Variants of a minibinder against a Lactobacillaceae aromatic compound catabolic protein

The target is an aromatic compound catabolic protein from Lactobacillaceae.

Target sequence: MNAIEYLNISTEKLTAEEVILTMPIRDEVKQPYGIVHGGINALLAETAGSFGANYGLDNTKQVPVGLDIHTHHIAQATEGTLRAIAKPIHAGRQIQTWQIDTFVVETGKHTSSSTLTAMIIPVRR

Starting binder sequence: SDPYEEVFDAVYALAEEMAKEGATEEEVEAQVIEILKQYGLSDNERFVEAFKELGKTLLDNFKNQ

Predicted starting complex, target first:
């Protein structure tokens, strides 16, 4: 079992220009007082940006590696469904930068804004 | 210029040349660290590990061409 399966992360859209992921807000992702842990926003954001960086790659030849993610936490979440929307800022030869915003689907609350820097590296032959 | 792209290009050139010389993975790692120091990127452990893996992977691939 991996983190994507464990958290029930679902893909709503996967294209070169936009990635949309969702996950349910379950008790397992909350702090003891019922607020979603801010790190969950960063986890979902990194997942969405990484799927974007991976789009169209032949994974027998190349894979993305996350170099850095910066996350600004905005509104808190307590229940519902988290949605991440990832869009490329810059798609260089080997370095890509993605903007990812997370929301609560049911209320429209903006919970975080992230920038992911990913590097495309070859796999070992 | 994007400093990550510049570091990538420097590591690529380094690995290619060192493969011709029969260098080890440990030798490439040491030189990758020196490149990262030049760009002020050596204090971030995540960056160091990512670029080390890049250098080692490229070294291996150039040797097996």
């Amino acid at each position: 079992m991996n983190a994507i399966e464990y958290l029930n992360i679902s893909t709503e859209k996967l294209t070169a220009e936009e990635v949309i992921l969702t996950m349910p807000i379950r008790d397992e992702v909350k702090q003891p007082y019922g607020i979603v842990h801010g790190g969950i926003n960063a986890l979902l954001a990194e997942t969405a940006g990484s799927f974007g960086a991976n789009y169209g790659l032949d994974n027998t030849k190349q894979v993305p590696v996350g170099l850095d993610i910066h996350t600004h936490h905005i509104a808190q979440a307590t229940e519902g469904t988290l949605r991440a929307i990832a869009k490329p800022i810059h798609a260089g030869r080997q370095i890509q930068t993605w903007q990812i915003d997370t929301f609560v689907v049911e209320t429209g609350k903006h919970t975080s804004s992230s920038t992911l820097t990913a590097m495309i590296i070859p796999v070992r032959r | 210029s994007d400093p990550y792209e510049e570091v990538f290009d420097a590591v690529y050139a380094l690995a290619e040349e060192m493969a011709k010389e029969g260098a080890t993975e440990e030798e490439v790692e040491a030189q990758v660290i020196e490149i990262l120091k030049q760009y002020g990127l050596s204090d971030n452990e995540r960056f160091v590990e990512a670029f080390k893996e890049l250098g080692k992977t490229l070294l291996d691939n150039f040797k097996n061409q």

All structures and effects described here are computed predictions, and none has been confirmed by experiment.

The starting binder serves as the parent sequence for the mutant E25M/F51I. E25, in helix 2, forms a salt bridge with target R124, and F51, in helix 3, rests against target L67 and M119. The pair is predicted to weaken binding. No reliable bound structure emerges, so the cause could be the lost charge, the smaller hydrophobic side chain, or both.

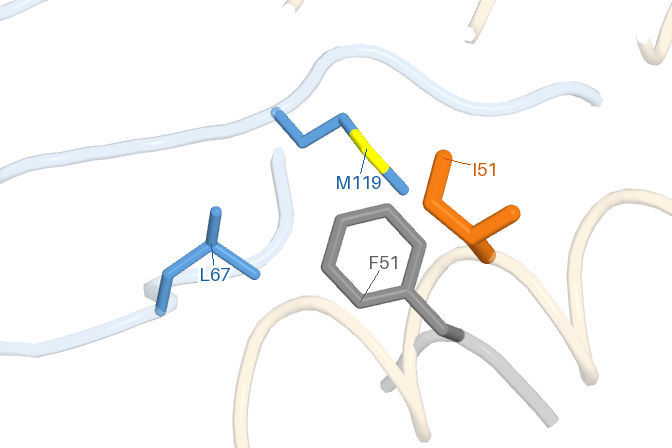
F51I is shown with the old side chain in gray, the new one in orange, and target L67 and M119 in blue. Here and below, any dashes link polar atoms that lie close in one sampled model; some don't hold up in repeat predictions, and the text doesn't count them.

T57V/L58M alters neighbors in helix 3, where T57 contacts target P122, V123 and R124, and L58 contacts P122. This mutant scores about level with the parent sequence. V57 still meets P122 and R124, while M58 has no consistent partner. Valine resembles threonine in size and branching, so shape may matter more than the hydroxyl at position 57.

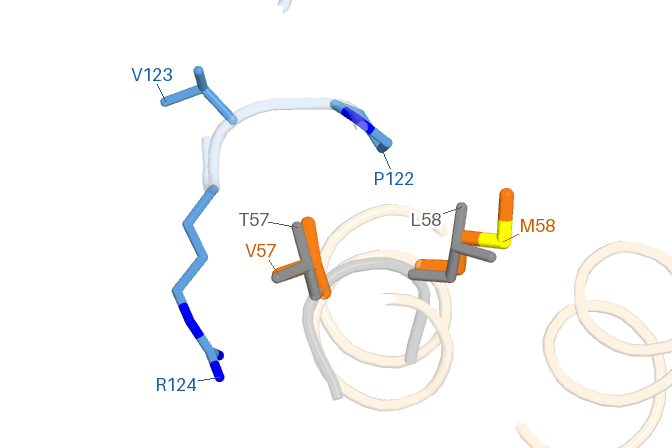
T57V/L58M is shown beside target P122, V123 and R124.

In D9W/Q65D, helix 1 gives up an aspartate that pairs with target R93, and the binder's terminal glutamine, which has no stable contact, becomes acidic. Predicted affinity is essentially unchanged. W9 lies against target Q94, D65 grazes target R125, and binder N61 gains a backbone hydrogen bond to R125. The salt bridge appears dispensable, or else the new contacts offset it.

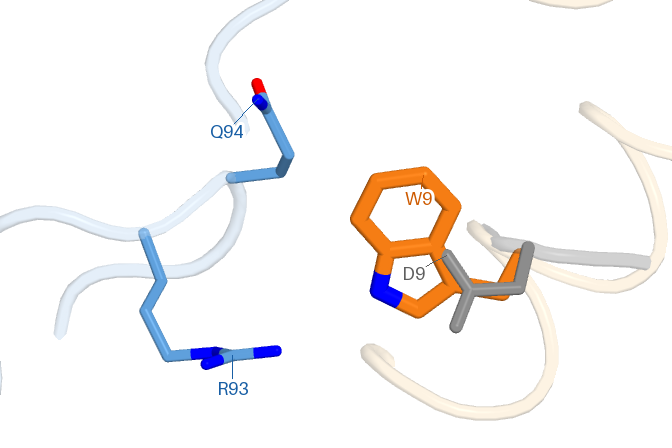
D9W is shown with target R93 and Q94.

F8N/T57Q puts polar amides in place of F8, which contacts target Q94 and M119 from helix 1, and T57, which lies along target P122 to R124. The mutant is inferior by the score, and its placement on the target is uncertain. Losing the ring against M119 and lengthening residue 57 are both plausible causes.

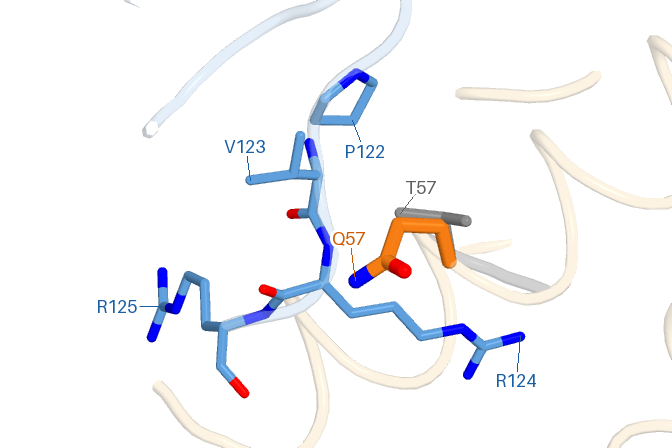
T57Q is overlaid on the parent's pose, with target P122, V123, R124 and R125.

The single change T57Y replaces the same threonine, beside target P122, V123 and R124, with a large aromatic residue. Predicted affinity decreases. No well-defined complex results, but the effect can be assigned to position 57. Since valine is tolerated, the site probably suits a compact side chain.

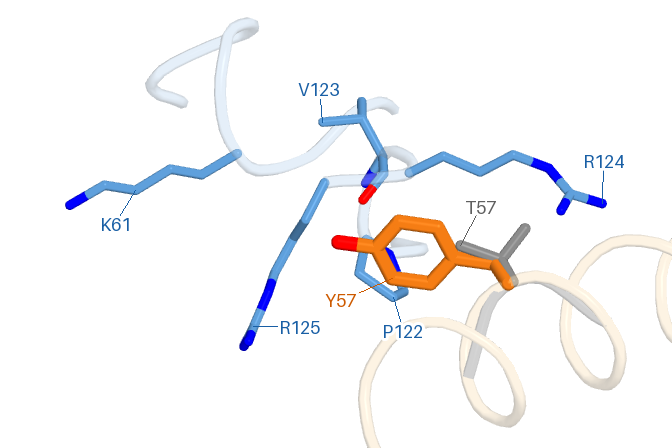
T57Y is superimposed on the parent's pose, near target K61 and P122 through R125.

Q65M makes the binder's terminal residue hydrophobic, replacing a glutamine with no lasting hold on the target. The score hardly moves. M65 only brushes target R125, and binder K56 no longer sits close to the like-charged target R124. The chain end seems too peripheral to contribute much.

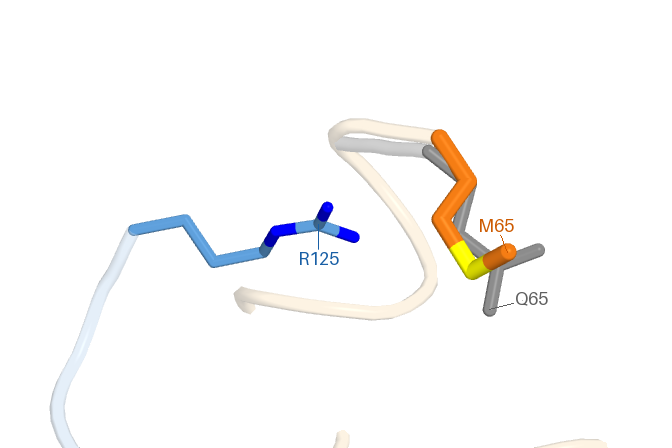
Q65M is shown next to target R125.

R46M/F51Y changes two residues of helix 3. R46 donates a hydrogen bond to the backbone of target G66, and F51 covers target L67 and M119. The mutant scores below the parent sequence and cannot be placed with confidence. Methionine cannot supply that hydrogen bond, and tyrosine brings a hydroxyl to a nonpolar patch, so either change could be responsible.

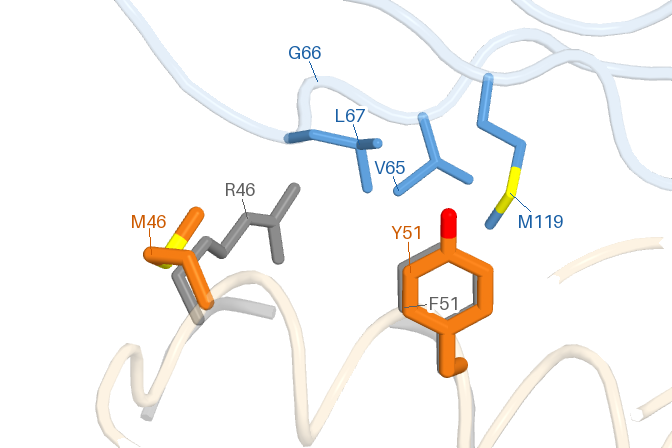
R46M/F51Y is shown with target V65, G66, L67 and M119.

F47N/T57E replaces the helix 3 ring that lies on target L67 and D68, together with the threonine facing target P122 to R124. These changes are predicted to weaken binding, and the new contacts cannot be read reliably. Glutamate might be expected to suit R124, yet the result fits a preference for a small residue at position 57. F47N may also contribute.

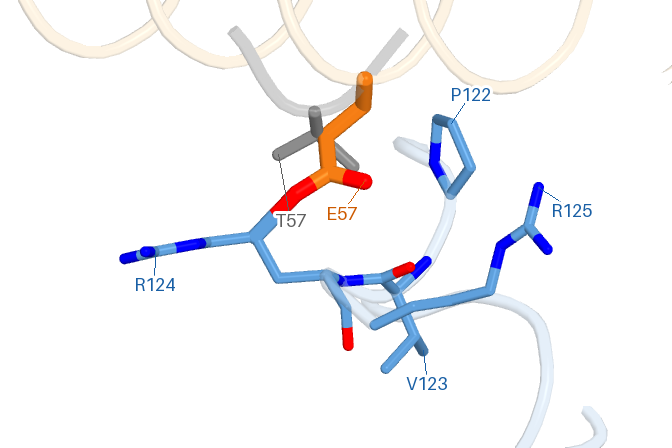
T57E is shown alongside target P122 through R125.

R46W/N64T exchanges the arginine bonded to the backbone of target G66 and an asparagine, late in helix 3, that just reaches target R125. Predicted affinity stays about the same. T64 makes no steady contact, but W46 preserves the bond to G66. Tryptophan has an NH donor, which suggests that hydrogen bonding matters more here than positive charge.

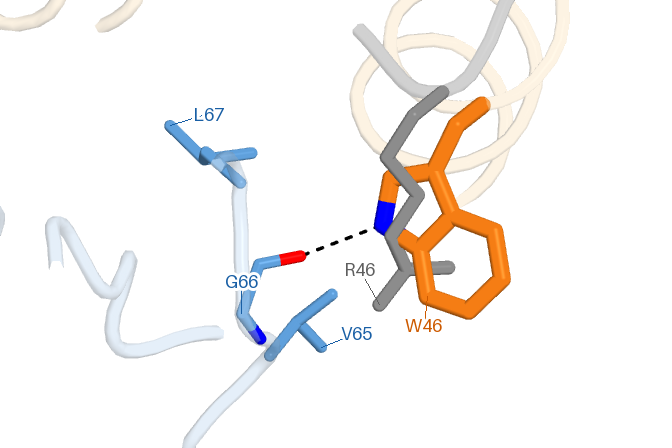
R46W is shown with target V65, G66 and L67.

L58Y enlarges the helix 3 leucine that leans on target P122. The mutant is inferior by the score and has no dependable bound arrangement. Methionine at this position loses the P122 contact with little effect, so the likelier problem is accommodating a rigid, bulky ring.

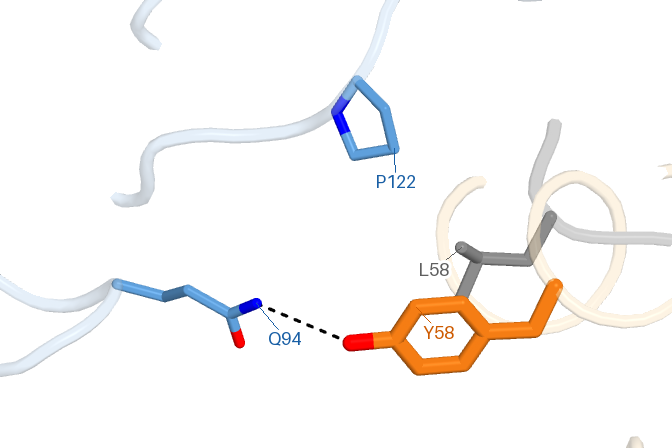
L58Y is shown near target Q94 and P122.

F47T/D60A shrinks two side chains in helix 3. F47 sits on target L67 and D68, while D60 lightly touches target R124 and R125. Predicted affinity increases greatly, and this mutant becomes the parent sequence. T47 forms a hydrogen bond to the backbone of L67, and A60 fits against R124. Binder N44 gains a hydrogen bond to target D68, and binder R46 settles against target G66. Target R124 loses both its salt bridge with binder E53 and its proximity to the like-charged binder K56. A short hydroxyl-bearing residue may let the helix approach the target strand more closely, although neither change is tested alone.

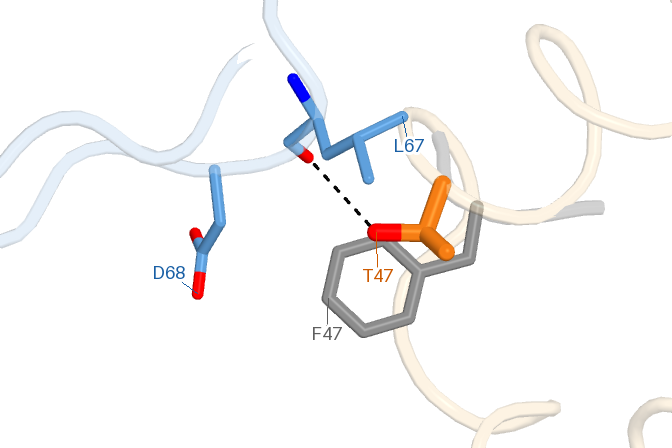
F47T is shown with target L67 and D68.

On this new background, D9Y/R46H replaces the aspartate paired with target R93 and an arginine that now forms a salt bridge with target E46, bonds to the G66 backbone and contacts G66 and L67. The mutant scores below the parent sequence. Y9 meets target Q94, but H46 only skims G66 and L67. Binder E5 also loses its salt bridge to R93 and its hydrogen bonds to the R93 and Q94 backbone. Histidine may be too short to stand in for arginine, though the losses at E5 could also matter.

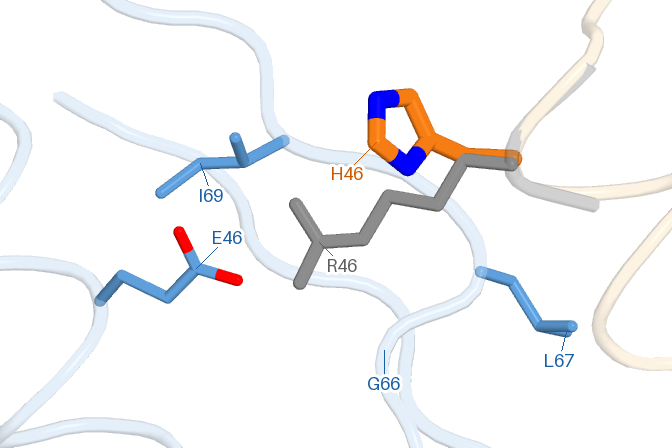
Binder change R46H is shown with target E46, G66, L67 and I69.

A50L/F51M alters the middle of helix 3, where A50 makes marginal contact with target V65, L67 and M119, and F51 presses on the latter two. The pair is predicted to weaken binding sharply. L50 reaches V65 and L67, but M51 retains only M119. Binder E5 and N44 lose their hydrogen bonds to target I95 and D68, respectively, and binder R46 no longer rests on target G66. Redistributing bulk here probably shifts the seating of the whole binder.

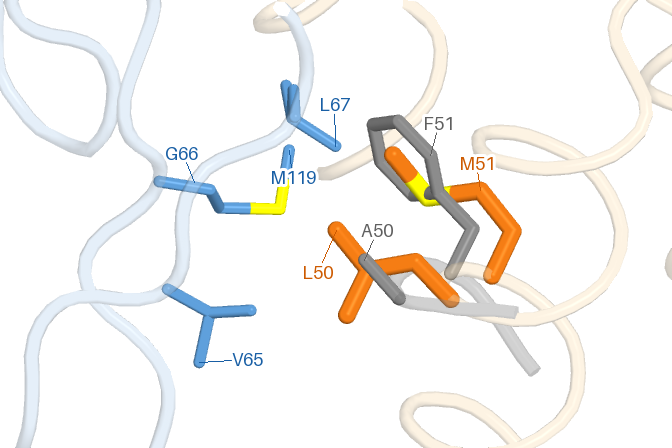
A50L/F51M is shown against target V65, G66, L67 and M119.

E5I/N61E changes both ends of the interface. E5, in helix 1, lies along target R93, Q94 and I95, bonding to their backbone and pairing with the R93 charge. N61, in helix 3, bonds to the backbone of target V123 and R125. Predicted affinity decreases steeply, and no trustworthy pose remains. Isoleucine has no polar side-chain group and glutamate lacks the donor of asparagine, so both anchors may be compromised.

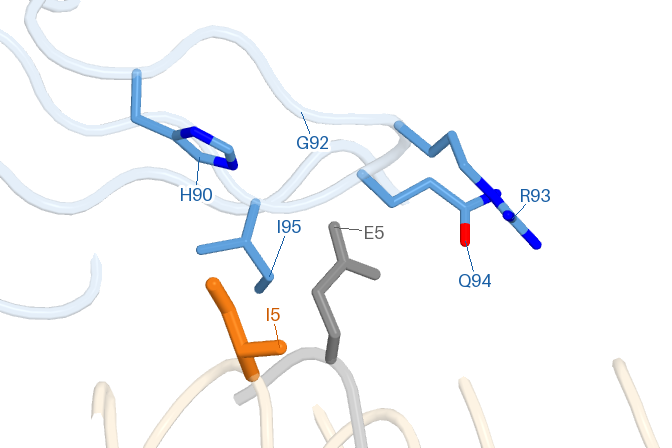
E5I is shown with target H90 and G92 through I95.

A50Y/F51M places a ring at the alanine bordering target V65, L67 and M119, and again substitutes the phenylalanine on L67 and M119. The mutant is far inferior by the score, with no clear binding orientation. Crowding at position 50 would explain both this result and that of A50L/F51M, but so could their shared F51M change.

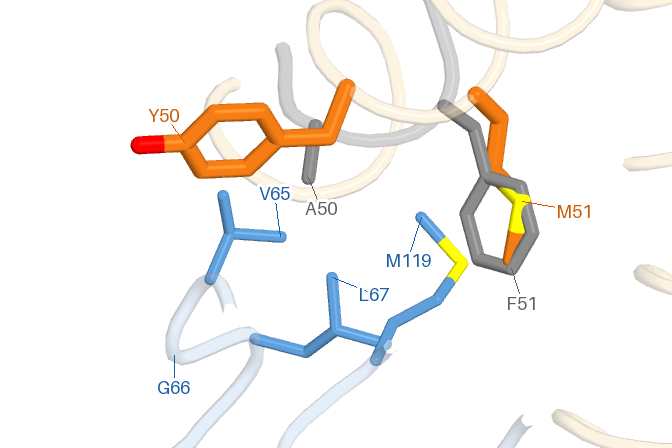
A50Y/F51M is shown facing target V65, G66, L67 and M119.

D9Q neutralizes the helix 1 aspartate that pairs with target R93. It scores on a par with the parent sequence, which is retained. Q9 scarcely reaches target Q94. Binder E5 gains a hydrogen bond to target H90 while losing the same R93 and Q94 interactions as in D9Y/R46H. Those interactions seem replaceable, which points tentatively to R46H as the costly change in that pair.

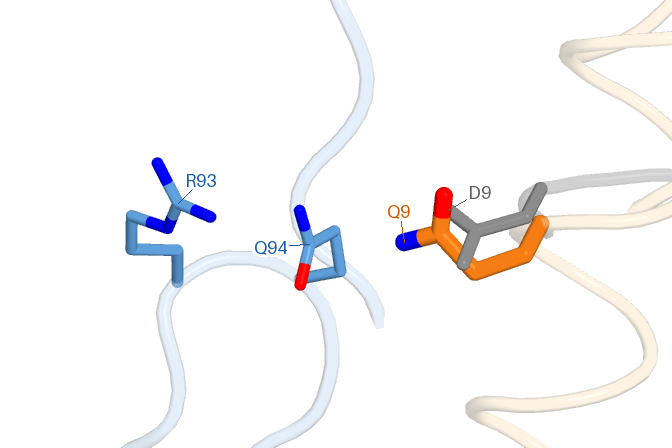
D9Q is shown beside target R93 and Q94.

F8Y/K56D adds a hydroxyl to the helix 1 ring on target Q94 and M119, and reverses the charge of a helix 3 lysine at the fringe of target R124. The pair is predicted to strengthen binding, and both changes enter the parent sequence. Y8 and D56 have the same contacts as their predecessors, so the contacts do not explain the gain. A more favorable charge near R124 and a more polar ring beside Q94 are both possibilities.

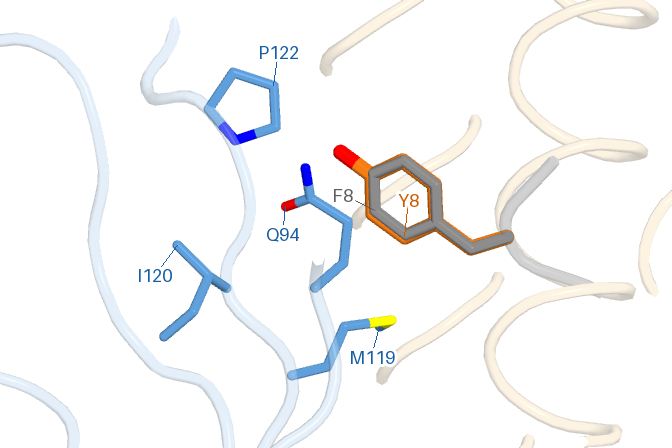
F8Y is shown with target Q94, M119, I120 and P122.

E5Y/D9L removes two acids from helix 1. Both pair with target R93, and E5 also bonds to the backbone of target R93, Q94 and I95. The mutant scores far below the parent sequence. Y5 lies against Q94 and I95 without those bonds, L9 finds no regular partner, and binder R46 loses contact with target L67. Because position 9 tolerates other changes, the loss of E5 is the likelier cause.

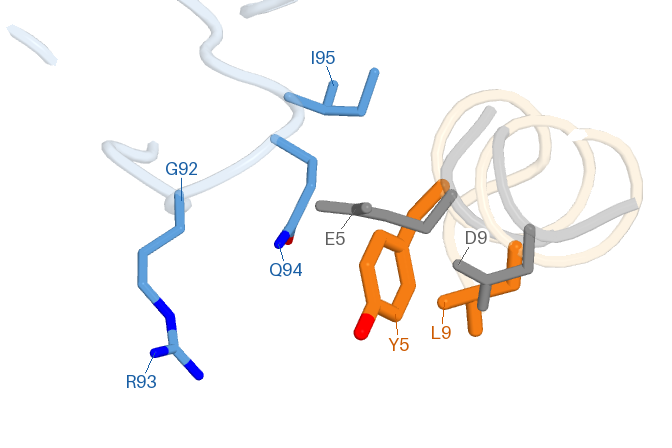
E5Y/D9L is shown near target G92, R93, Q94 and I95.

E53L replaces a helix 3 glutamate that now lies on target I121 and no longer pairs with target R124. The mutant is superior by the score, and the change is kept. L53 contacts the same isoleucine. A hydrocarbon side chain probably suits this nonpolar neighbor better than a carboxylate, which is costly to shield from water.

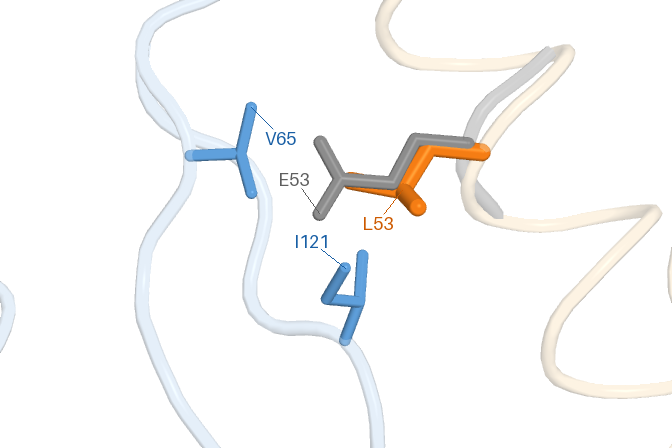
E53L is shown with target V65 and I121.

The best design of the series is F8Y/F47T/E53L/K56D/D60A, which scores far above the starting binder and has a confidently predicted interface.

Final binder sequence: SDPYEEVYDAVYALAEEMAKEGATEEEVEAQVIEILKQYGLSDNERTVEAFKLLGDTLLANFKNQ

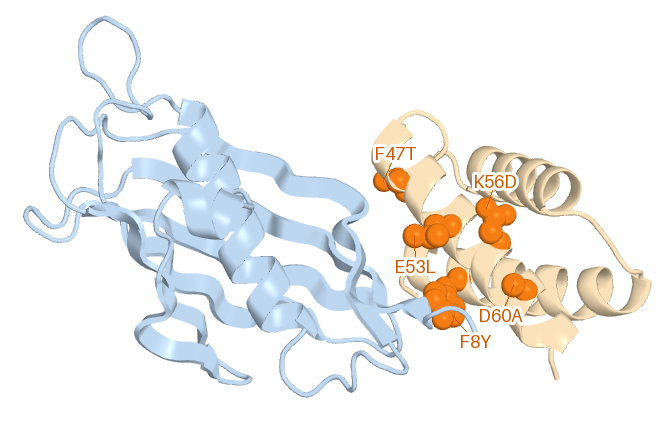
The whole final complex is shown with the target in pale blue, the binder in pale orange, and the side chains that differ from the start as orange spheres.

The predictions favor a binder that hydrogen bonds to the target's exposed backbone around a hydrophobic center. The polar anchors are glutamate at binder position 5 for target R93 to I95, a long-reaching donor at 46 for target G66, threonine at 47 for target L67, and asparagine at 61 for target V123 and R125. In the center, binder Y4, an aromatic ring at 8, phenylalanine at 51 and leucines at 53 and 54 cover target L67, I95, M119 and I121. Near target P122 and R124, the preferred residues are a small branched one at 57 and an aliphatic one at 58, along with aspartate at 56 and alanine at 60, the last two supported only by paired changes. Binder positions 9, 64 and 65 appear permissive.

The predictions disfavor tyrosine at 57 or 58, each tested alone. Paired changes also argue against other long side chains at 57, added bulk at 50, replacing F51, removing the ring at 8, and giving up the backbone hydrogen bonds made by positions 5, 46 and 61.